# Side-chain replacements in a nanobody against the toxin RelE

The target is the toxin RelE from Alphaproteobacteria: MQIVSKKTLVAFWTRHPQAKGPLTAWYLAVDKVEWKTSADIKNQFGANVDFVSDNRAIFDIAGNKYRVIVHVSYTYKRVLIKFVGTHAEYAR

The starting binder is a nanobody (VHH): QLQLVESGGGLVQAGGSLRLSCTASGSYDVIGWFRQGPGKEREFVAVIFAEGGSTYYVDSVKGRFTISRDNAKNTLYLQMNSLKSEDTAVYYCAALDSSPGFSSYWGKGTRVTVSS

The predicted pose of the binder on its target:
Amino acid sequence: MQIVSKKTLVAFWTRHPQAKGPLTAWYLAVDKVEWKTSADIKNQFGANVDFVSDNRAIFDIAGNKYRVIVHVSYTYKRVLIKFVGTHAEYAR
Amino acid sequence: QLQLVESGGGLVQAGGSLRLSCTASGSYDVIGWFRQGPGKEREFVAVIFAEGGSTYYVDSVKGRFTISRDNAKNTLYLQMNSLKSEDTAVYYCAALDSSPGFSSYWGKGTRVTVSS
Repeated sequence: MQIVSKKTLVAFWTRHPQAKGPLTAWYLAVDKVEWKTSADIKNQFGANVDFVSDNRAIFDIAGNKYRVIVHVSYTYKRVLIKFVGTHAEYAR
Repeated sequence: QLQLVESGGGLVQAGGSLRLSCTASGSYDVIGWFRQGPGKEREFVAVIFAEGGSTYYVDSVKGRFTISRDNAKNTLYLQMNSLKSEDTAVYYCAALDSSPGFSSYWGKGTRVTVSS
């Protein structure tokens, strides 16, 4: 998938250096694959992904320490990063 | 274009050890290992950062696997100890380069089979 708004990841792990490893691992996993449907995402991430309206997916990273929210375009094979934060920041 | 070549895969008995190597043709910001088991999706194993040398592991390999680098040879290692049958997979070397726009690179993989 083509990942858009990668600067959101960089901004977050600059403030949270401990997040850089897990988020880099997530980036590499997503960049390698092409998702045809949400089932492909669920097969890849299992319990660590949830789906919400408007083609959005919510990823739990590093044992629920961080969350990444994306919009997925299956037609354009594109992932737009909408949010990166701690679990507490997302719950707000 | 960064090229990654894995080696060191093979057949090993449970409880045994194996060391994987990955030679990189250029520079990167982070490099690591992923694996894909039979009928499973590719999963993260470990990464090491070129700057600072910090490491991150998936919980299932902590204390058993050690990621390291030889900078003179531009070679990444994964020392795998106390191997289990669930460690059976194709192991892939992967790197991220901080070139504008972030670029990812993947090797062809090396097969590890752990027999019980």

Residues are numbered sequentially along each chain, without an antibody numbering scheme. All structures and outcomes here are computed rather than measured, so read every effect on binding as a prediction.

The site on RelE is mostly helical. Target V10, W13, A25, Y27, L28 and A29 offer nonpolar surface, interspersed with polar T24 and charged K6, K20, D31 and K32. Each trial alters the reference, meaning the best design so far, and is compared with it. The starting nanobody is the first reference.

## Trial 1: L to Y at position 96, G to W at position 101

Binder L96 lies against target T24, Y27 and L28, while binder G101 makes a backbone hydrogen bond to target K6. What happens when both become aromatic?

Prediction: The pair is computed to be unfavorable. No reliable bound arrangement emerges. The added bulk may crowd the interface, but neither replacement can be blamed individually.

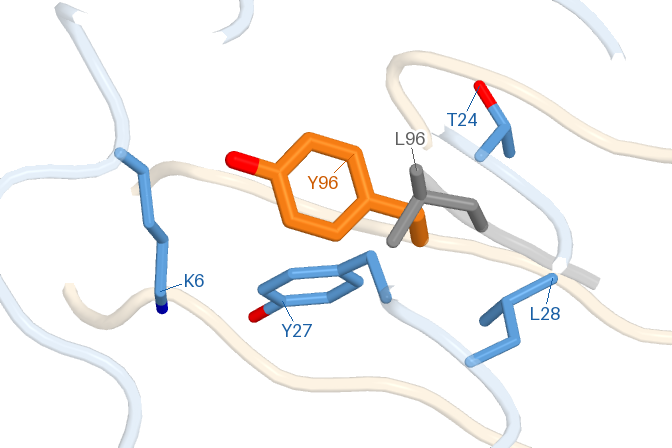
L to Y at position 96, with the old side chain in gray, the new one in orange and target K6, T24, Y27 and L28 in blue. Each close-up shows one of several predicted models, with close polar atoms joined by dashes; some don't hold up in repeat predictions, and the text doesn't count them.

## Trial 2: S to T at position 104

Binder S104 forms a hydrogen bond with target D31. What does an extra methyl group do?

Prediction: Predicted affinity is essentially unchanged, and the reference stays. Binder T104 keeps the bond and touches target Y27 and L28, while binder F34 loses target A25 and binder E41 loses target Q44. These gains and losses may cancel.

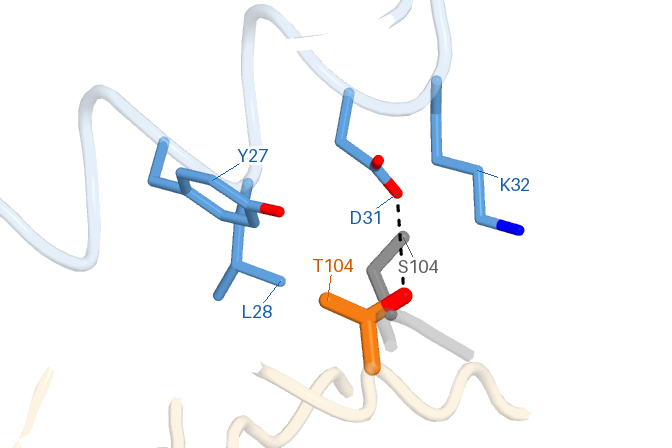
S to T at position 104, with target Y27, L28, D31 and K32.

## Trial 3: S to H at position 104

How does histidine compare with binder S104 as a partner for target D31?

Prediction: This variant is a poorer predicted binder, and its placement on RelE is uncertain. Histidine can form hydrogen bonds, but its ring may be too large to fit where serine does.

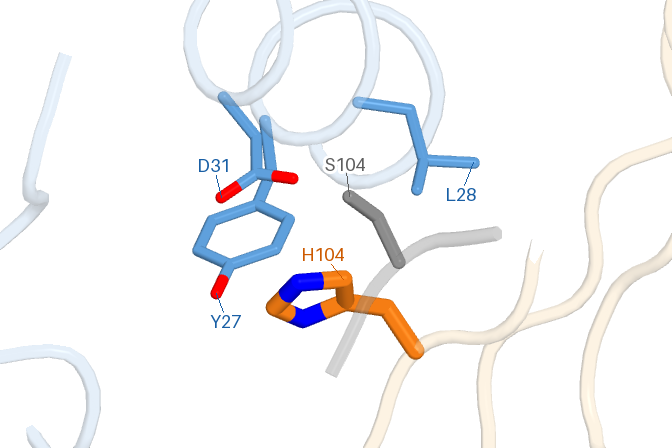
S to H at position 104, with target Y27, L28 and D31.

## Trial 4: G to T at position 101

Binder G101 meets target K6 through a backbone hydrogen bond. What follows from giving it a branched side chain?

Prediction: Predicted affinity increases greatly, and T101 enters the reference. The backbone bond persists. Elsewhere, binder D29 gains a salt bridge with target K20, binder A94 touches target L28, and binder F102 adds a backbone hydrogen bond to target K6. Threonine is less flexible than glycine, so it may hold the loop in a shape that suits the site.

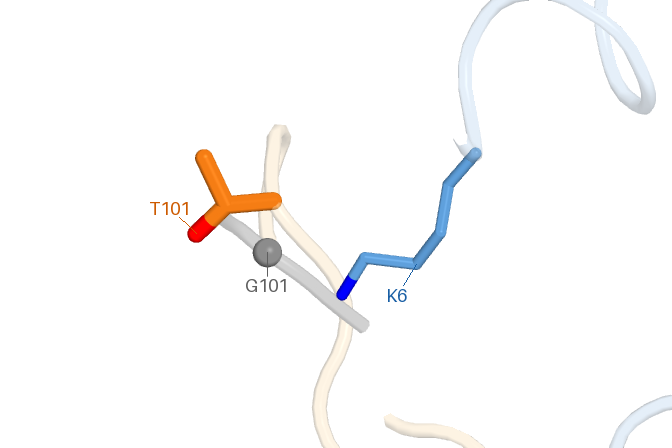
G to T at position 101, with target K6.

## Trial 5: S to E at position 104

In the new reference, binder S104 still bonds to target D31. How does glutamate fare here?

Prediction: The replacement is computed to be strongly unfavorable. The model yields no dependable contacts, but a longer, negatively charged side chain would plausibly be repelled by target D31.

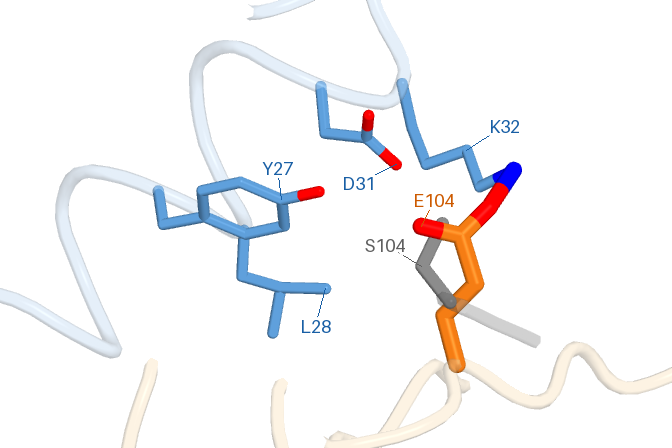
S to E at position 104, with target Y27, L28, D31 and K32.

## Trial 6: L to E at position 96

Binder L96 now rests against target Y27 and L28. What is the effect of a charge at this position?

Prediction: Predicted affinity decreases sharply, and the complex has no well-defined arrangement. Burying a carboxylate against these residues probably costs its interactions with water and offers little in return.

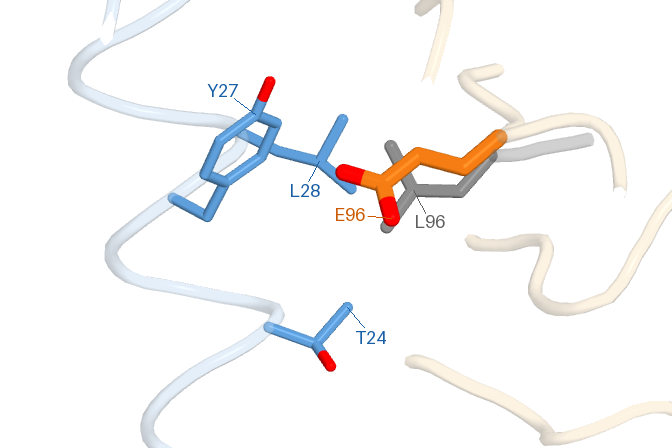
L to E at position 96, overlaid on the earlier design's pose, with target T24, Y27 and L28.

## Trial 7: F to L at position 102, S to Y at position 104

Binder F102 touches target K6, V10 and Y27 and has a backbone bond to that lysine. Binder S104 bonds to target D31. What if the first position gives up a ring and the second acquires one?

Prediction: The variant is far inferior by the score and cannot be placed reliably. Lost aromatic surface at 102 or crowding at 104 could be responsible, and this trial cannot separate them.

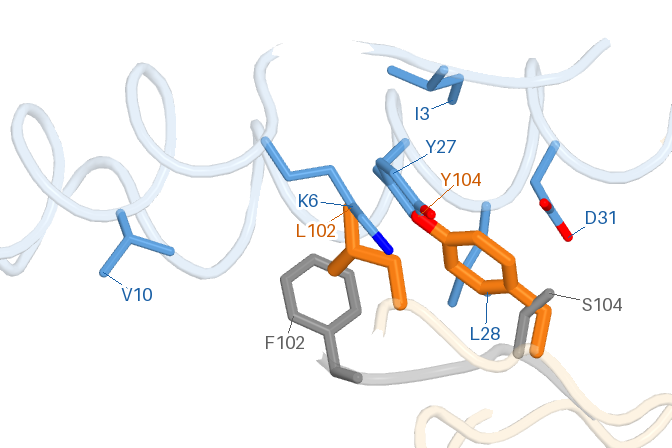
F to L at position 102 and S to Y at position 104, overlaid on the earlier design's pose, with target K6, V10, Y27, L28 and D31.

## Trial 8: L to N at position 96

Asparagine is polar, uncharged and close to leucine in size. How does it compare with binder L96 beside target Y27 and L28?

Prediction: The result is a much poorer predicted binder with no trustworthy bound geometry. Taken with glutamate, this suggests that the position needs nonpolar character as well as a lack of charge.

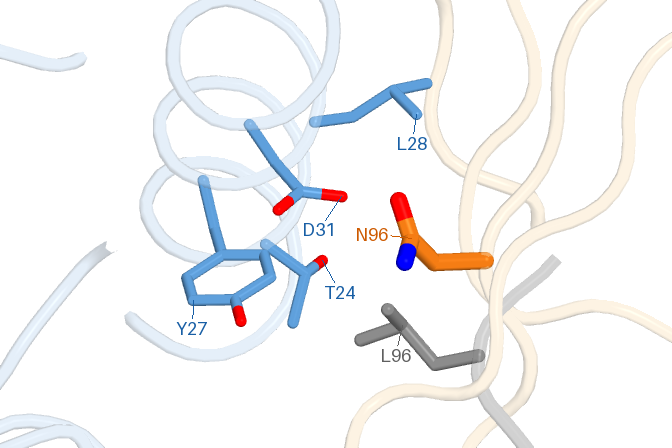
L to N at position 96, with target T24, Y27, L28 and D31.

## Trial 9: S to V at position 104

Binder S104 offers its hydroxyl to target D31. What happens with a small nonpolar side chain instead?

Prediction: Predicted affinity decreases steeply, and the contacts are unresolved. Valine has nearly the shape of threonine, which is tolerated in the starting design, so the missing hydroxyl is the likely cause.

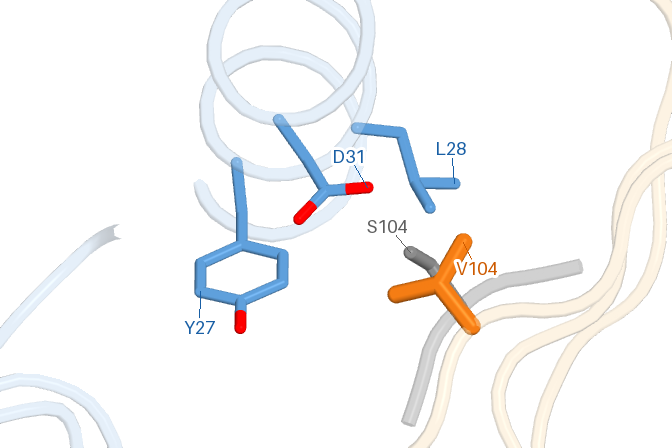
S to V at position 104, with target Y27, L28 and D31.

## Trial 10: S to Y at position 98

Binder S98 has no consistent contact with RelE. What does a large aromatic side chain do here?

Prediction: The replacement is computed to be favorable, and Y98 joins T101 in the reference. The tyrosine lies against target W13 and K20 and hydrogen-bonds to target T24. The binder gives up the D29 salt bridge, the A94 contact and the T101 backbone bond, but the newly covered surface apparently outweighs them.

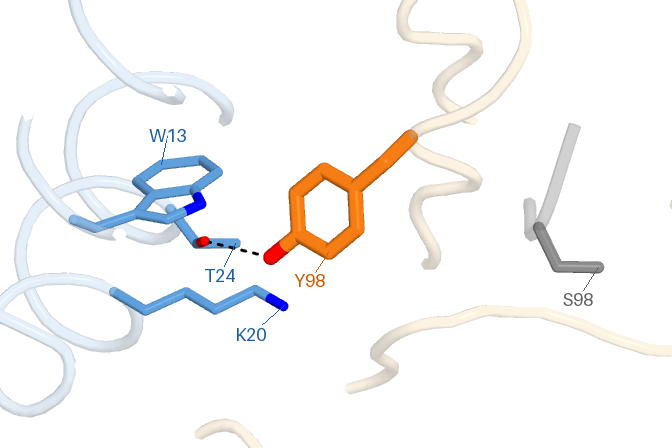
S to Y at position 98, with the old binder overlaid on the new pose beside target W13, K20 and T24.

## Trial 11: Y to I at position 98, F to Q at position 102

Binder Y98 engages target W13, K20 and T24, while binder F102 now touches target K6, V10, W13 and Y27. What comes of exchanging both rings?

Prediction: This pair is computed to be highly unfavorable. Binder I98 retains only target W13, binder Q102 retains only target K6, and binder L96 loses target L28. Reduced nonpolar packing is a likely reason, though each replacement's share is unknown.

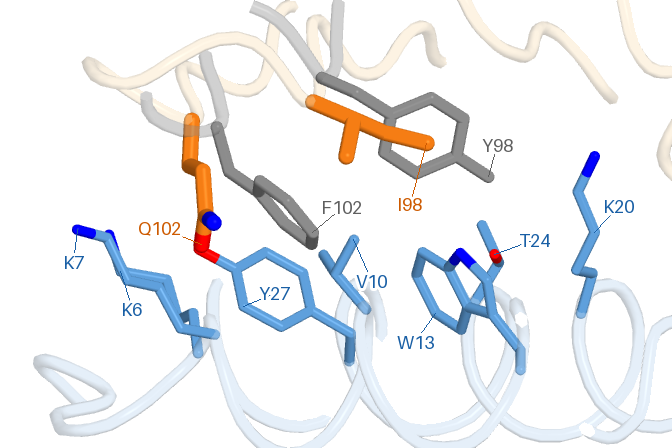
Y to I at position 98 and F to Q at position 102, with target K6, V10, W13, K20, T24 and Y27.

## Trial 12: L to M at position 96, F to H at position 102

Binder L96 contacts target Y27 and L28, and binder F102 sits among target K6, V10, W13 and Y27. How do a flexible chain and a more polar ring compare?

Prediction: Together they give a far poorer predicted binder. Binder M96 touches only target Y27, and binder H102 has just a backbone bond to target K6. Binder Y98 also loses target K20 and T24. New backbone bonds from binder D97 and S99 to target K6 seem unable to make up for the lost packing.

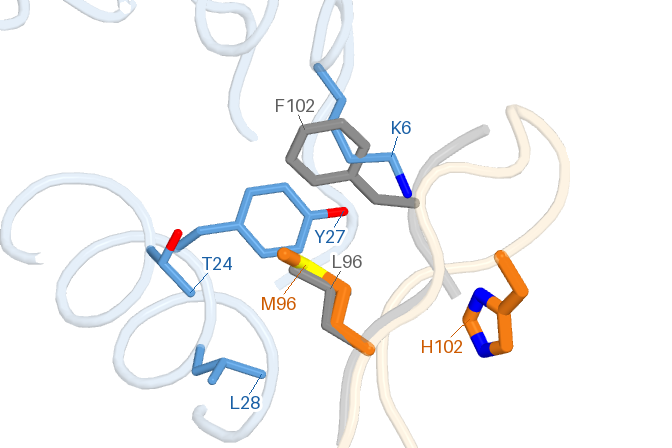
L to M at position 96 and F to H at position 102, with the old binder overlaid on the new pose beside target K6, T24, Y27 and L28.

## Trial 13: L to E at position 96, F to H at position 102

Binder L96 and F102 share target Y27 and between them cover target K6, V10, W13 and L28. What if histidine at 102 is paired with glutamate at 96?

Prediction: Predicted affinity decreases greatly, with no convincing model of the complex. Both replacements put polar groups against nonpolar surface, and glutamate alone is already strongly unfavorable in trial 6.

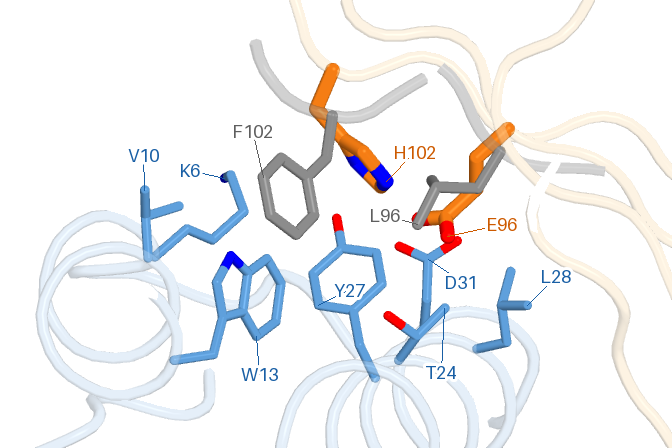
L to E at position 96 and F to H at position 102, overlaid on the earlier design's pose, with target K6, V10, W13, Y27 and L28.

## Trial 14: F to M at position 102

Binder F102 presents its ring to target K6, V10, W13 and Y27. How does nonpolar methionine perform in its place?

Prediction: By the score, it is far inferior. Binder M102 makes backbone bonds to target K6 and Y27 and keeps the packing partners other than target V10. Binder Y98 loses its bond to target T24, and binder E41 loses target Q44. A flexible chain may fill this space less well than a broad ring.

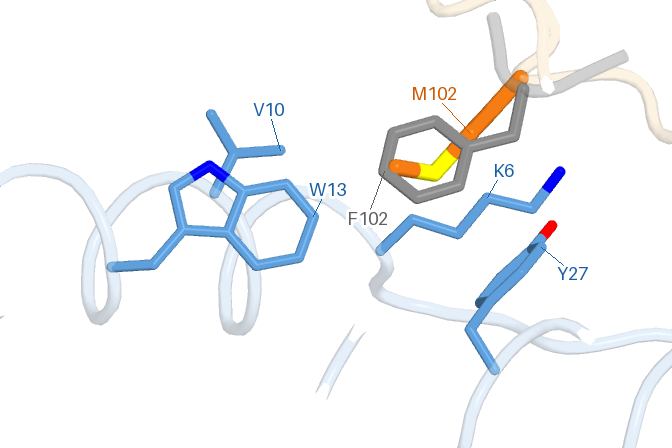
F to M at position 102, with target K6, V10, W13 and Y27.

## Trial 15: F to Y at position 49

Binder F49 lies over target K20 and G21. What does adding a hydroxyl change?

Prediction: The replacement is computed to be very unfavorable. Binder Y49 keeps both contacts and adds hydrogen bonds to their backbones and to target T24. The contacts do not explain this outcome.

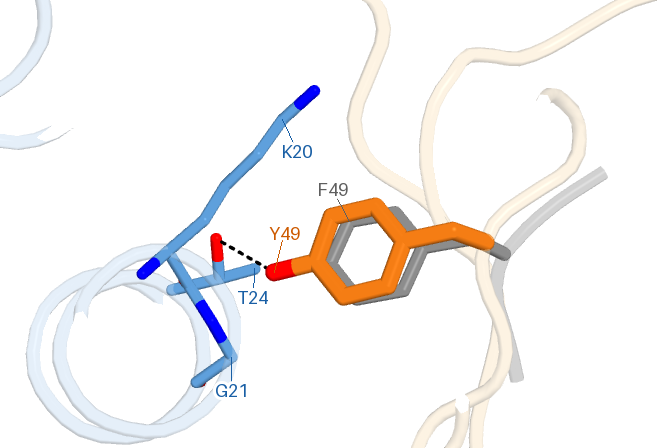
F to Y at position 49, with target K20, G21 and T24.

## Trial 16: F to Y at position 102

What does a hydroxyl do on binder F102, amid target K6, V10, W13 and Y27?

Prediction: There is a large decrease in predicted affinity. Binder Y102 gains a backbone bond to target Y27 but no longer touches target W13. Binder Y98 loses target W13 and K20, and binder L96 loses target L28. Accommodating the hydroxyl may shift the loop, at a cost that contacts gained by binder F49 and T101 do not repay.

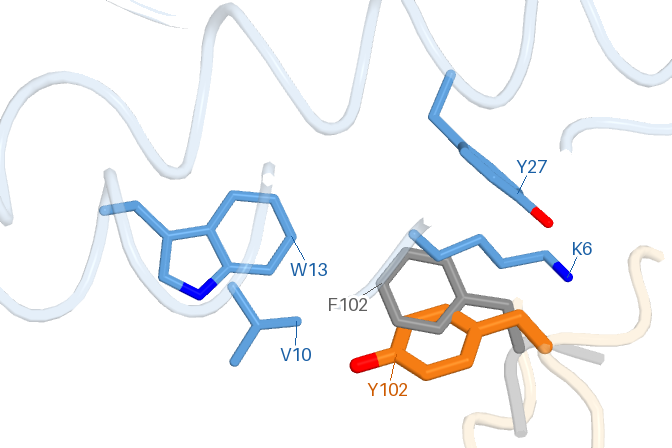
F to Y at position 102, with target K6, V10, W13 and Y27.

## Trial 17: Y to M at position 98, F to W at position 102

Binder Y98 meets target W13, K20 and T24, and binder F102 meets target K6, V10, W13 and Y27. What happens when the first becomes slimmer and the second larger?

Prediction: The variant is a better predicted binder and becomes the reference. Binder W102 keeps all of phenylalanine's partners and also reaches target L9. Binder M98 touches only target W13, and binder L96 loses target L28. The broader ring may cover the patch more fully while methionine makes room, but the gain can be assigned only to the pair.

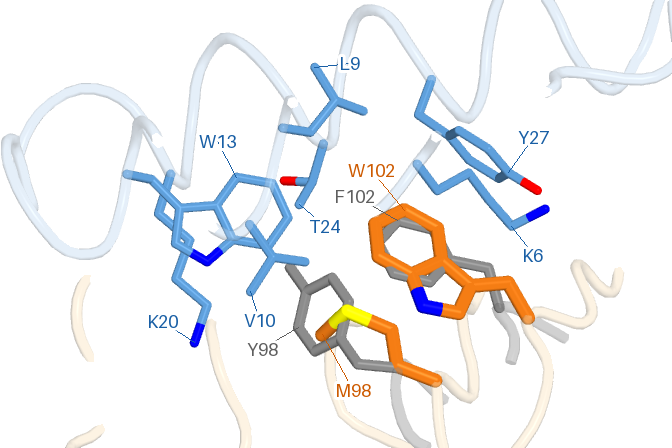
Y to M at position 98 and F to W at position 102, with target K6, L9, V10, W13, K20, T24 and Y27.

## What RelE wants from a binder

The best design overall comes from trial 17: QLQLVESGGGLVQAGGSLRLSCTASGSYDVIGWFRQGPGKEREFVAVIFAEGGSTYYVDSVKGRFTISRDNAKNTLYLQMNSLKSEDTAVYYCAALDMSPTWSSYWGKGTRVTVSS

It differs from the start by carrying M98, T101 and W102. It is a far better predicted binder, and its interface is modeled with confidence.

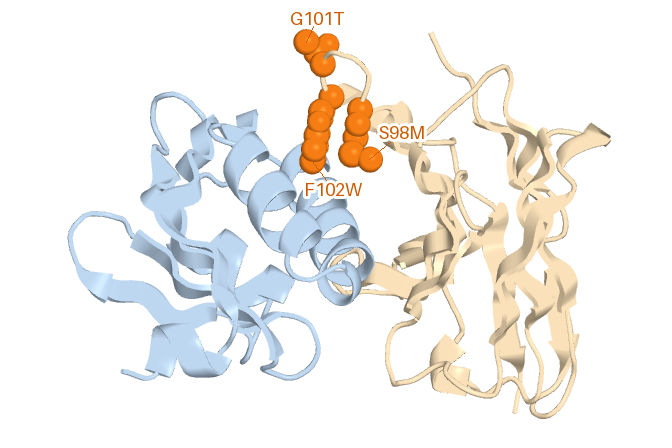
The whole final complex, with the target in pale blue, the binder in pale orange and side chains that differ from the start as orange spheres.

The predictions favor a large, mostly nonpolar ring at binder position 102, facing target K6, L9, V10, W13 and Y27. Tryptophan paired with M98 ranks highest, followed by phenylalanine with Y98. Position 98 appears to benefit from reaching target W13, and threonine is strongly preferred to glycine at 101, perhaps for loop shape. They also favor leucine at 96 against target Y27 and a small hydroxyl-bearing side chain at 104 for target D31. Binder F34, F44, F49, Y56 and W106 supply the surrounding aromatic contacts, although only F49 is varied here.

The predictions argue against polar or charged side chains at 96, against bulky, acidic or hydroxyl-free ones at 104, and against methionine at 102. They also disfavor tyrosine at 49 and 102, even though it brings additional hydrogen bonds in both places.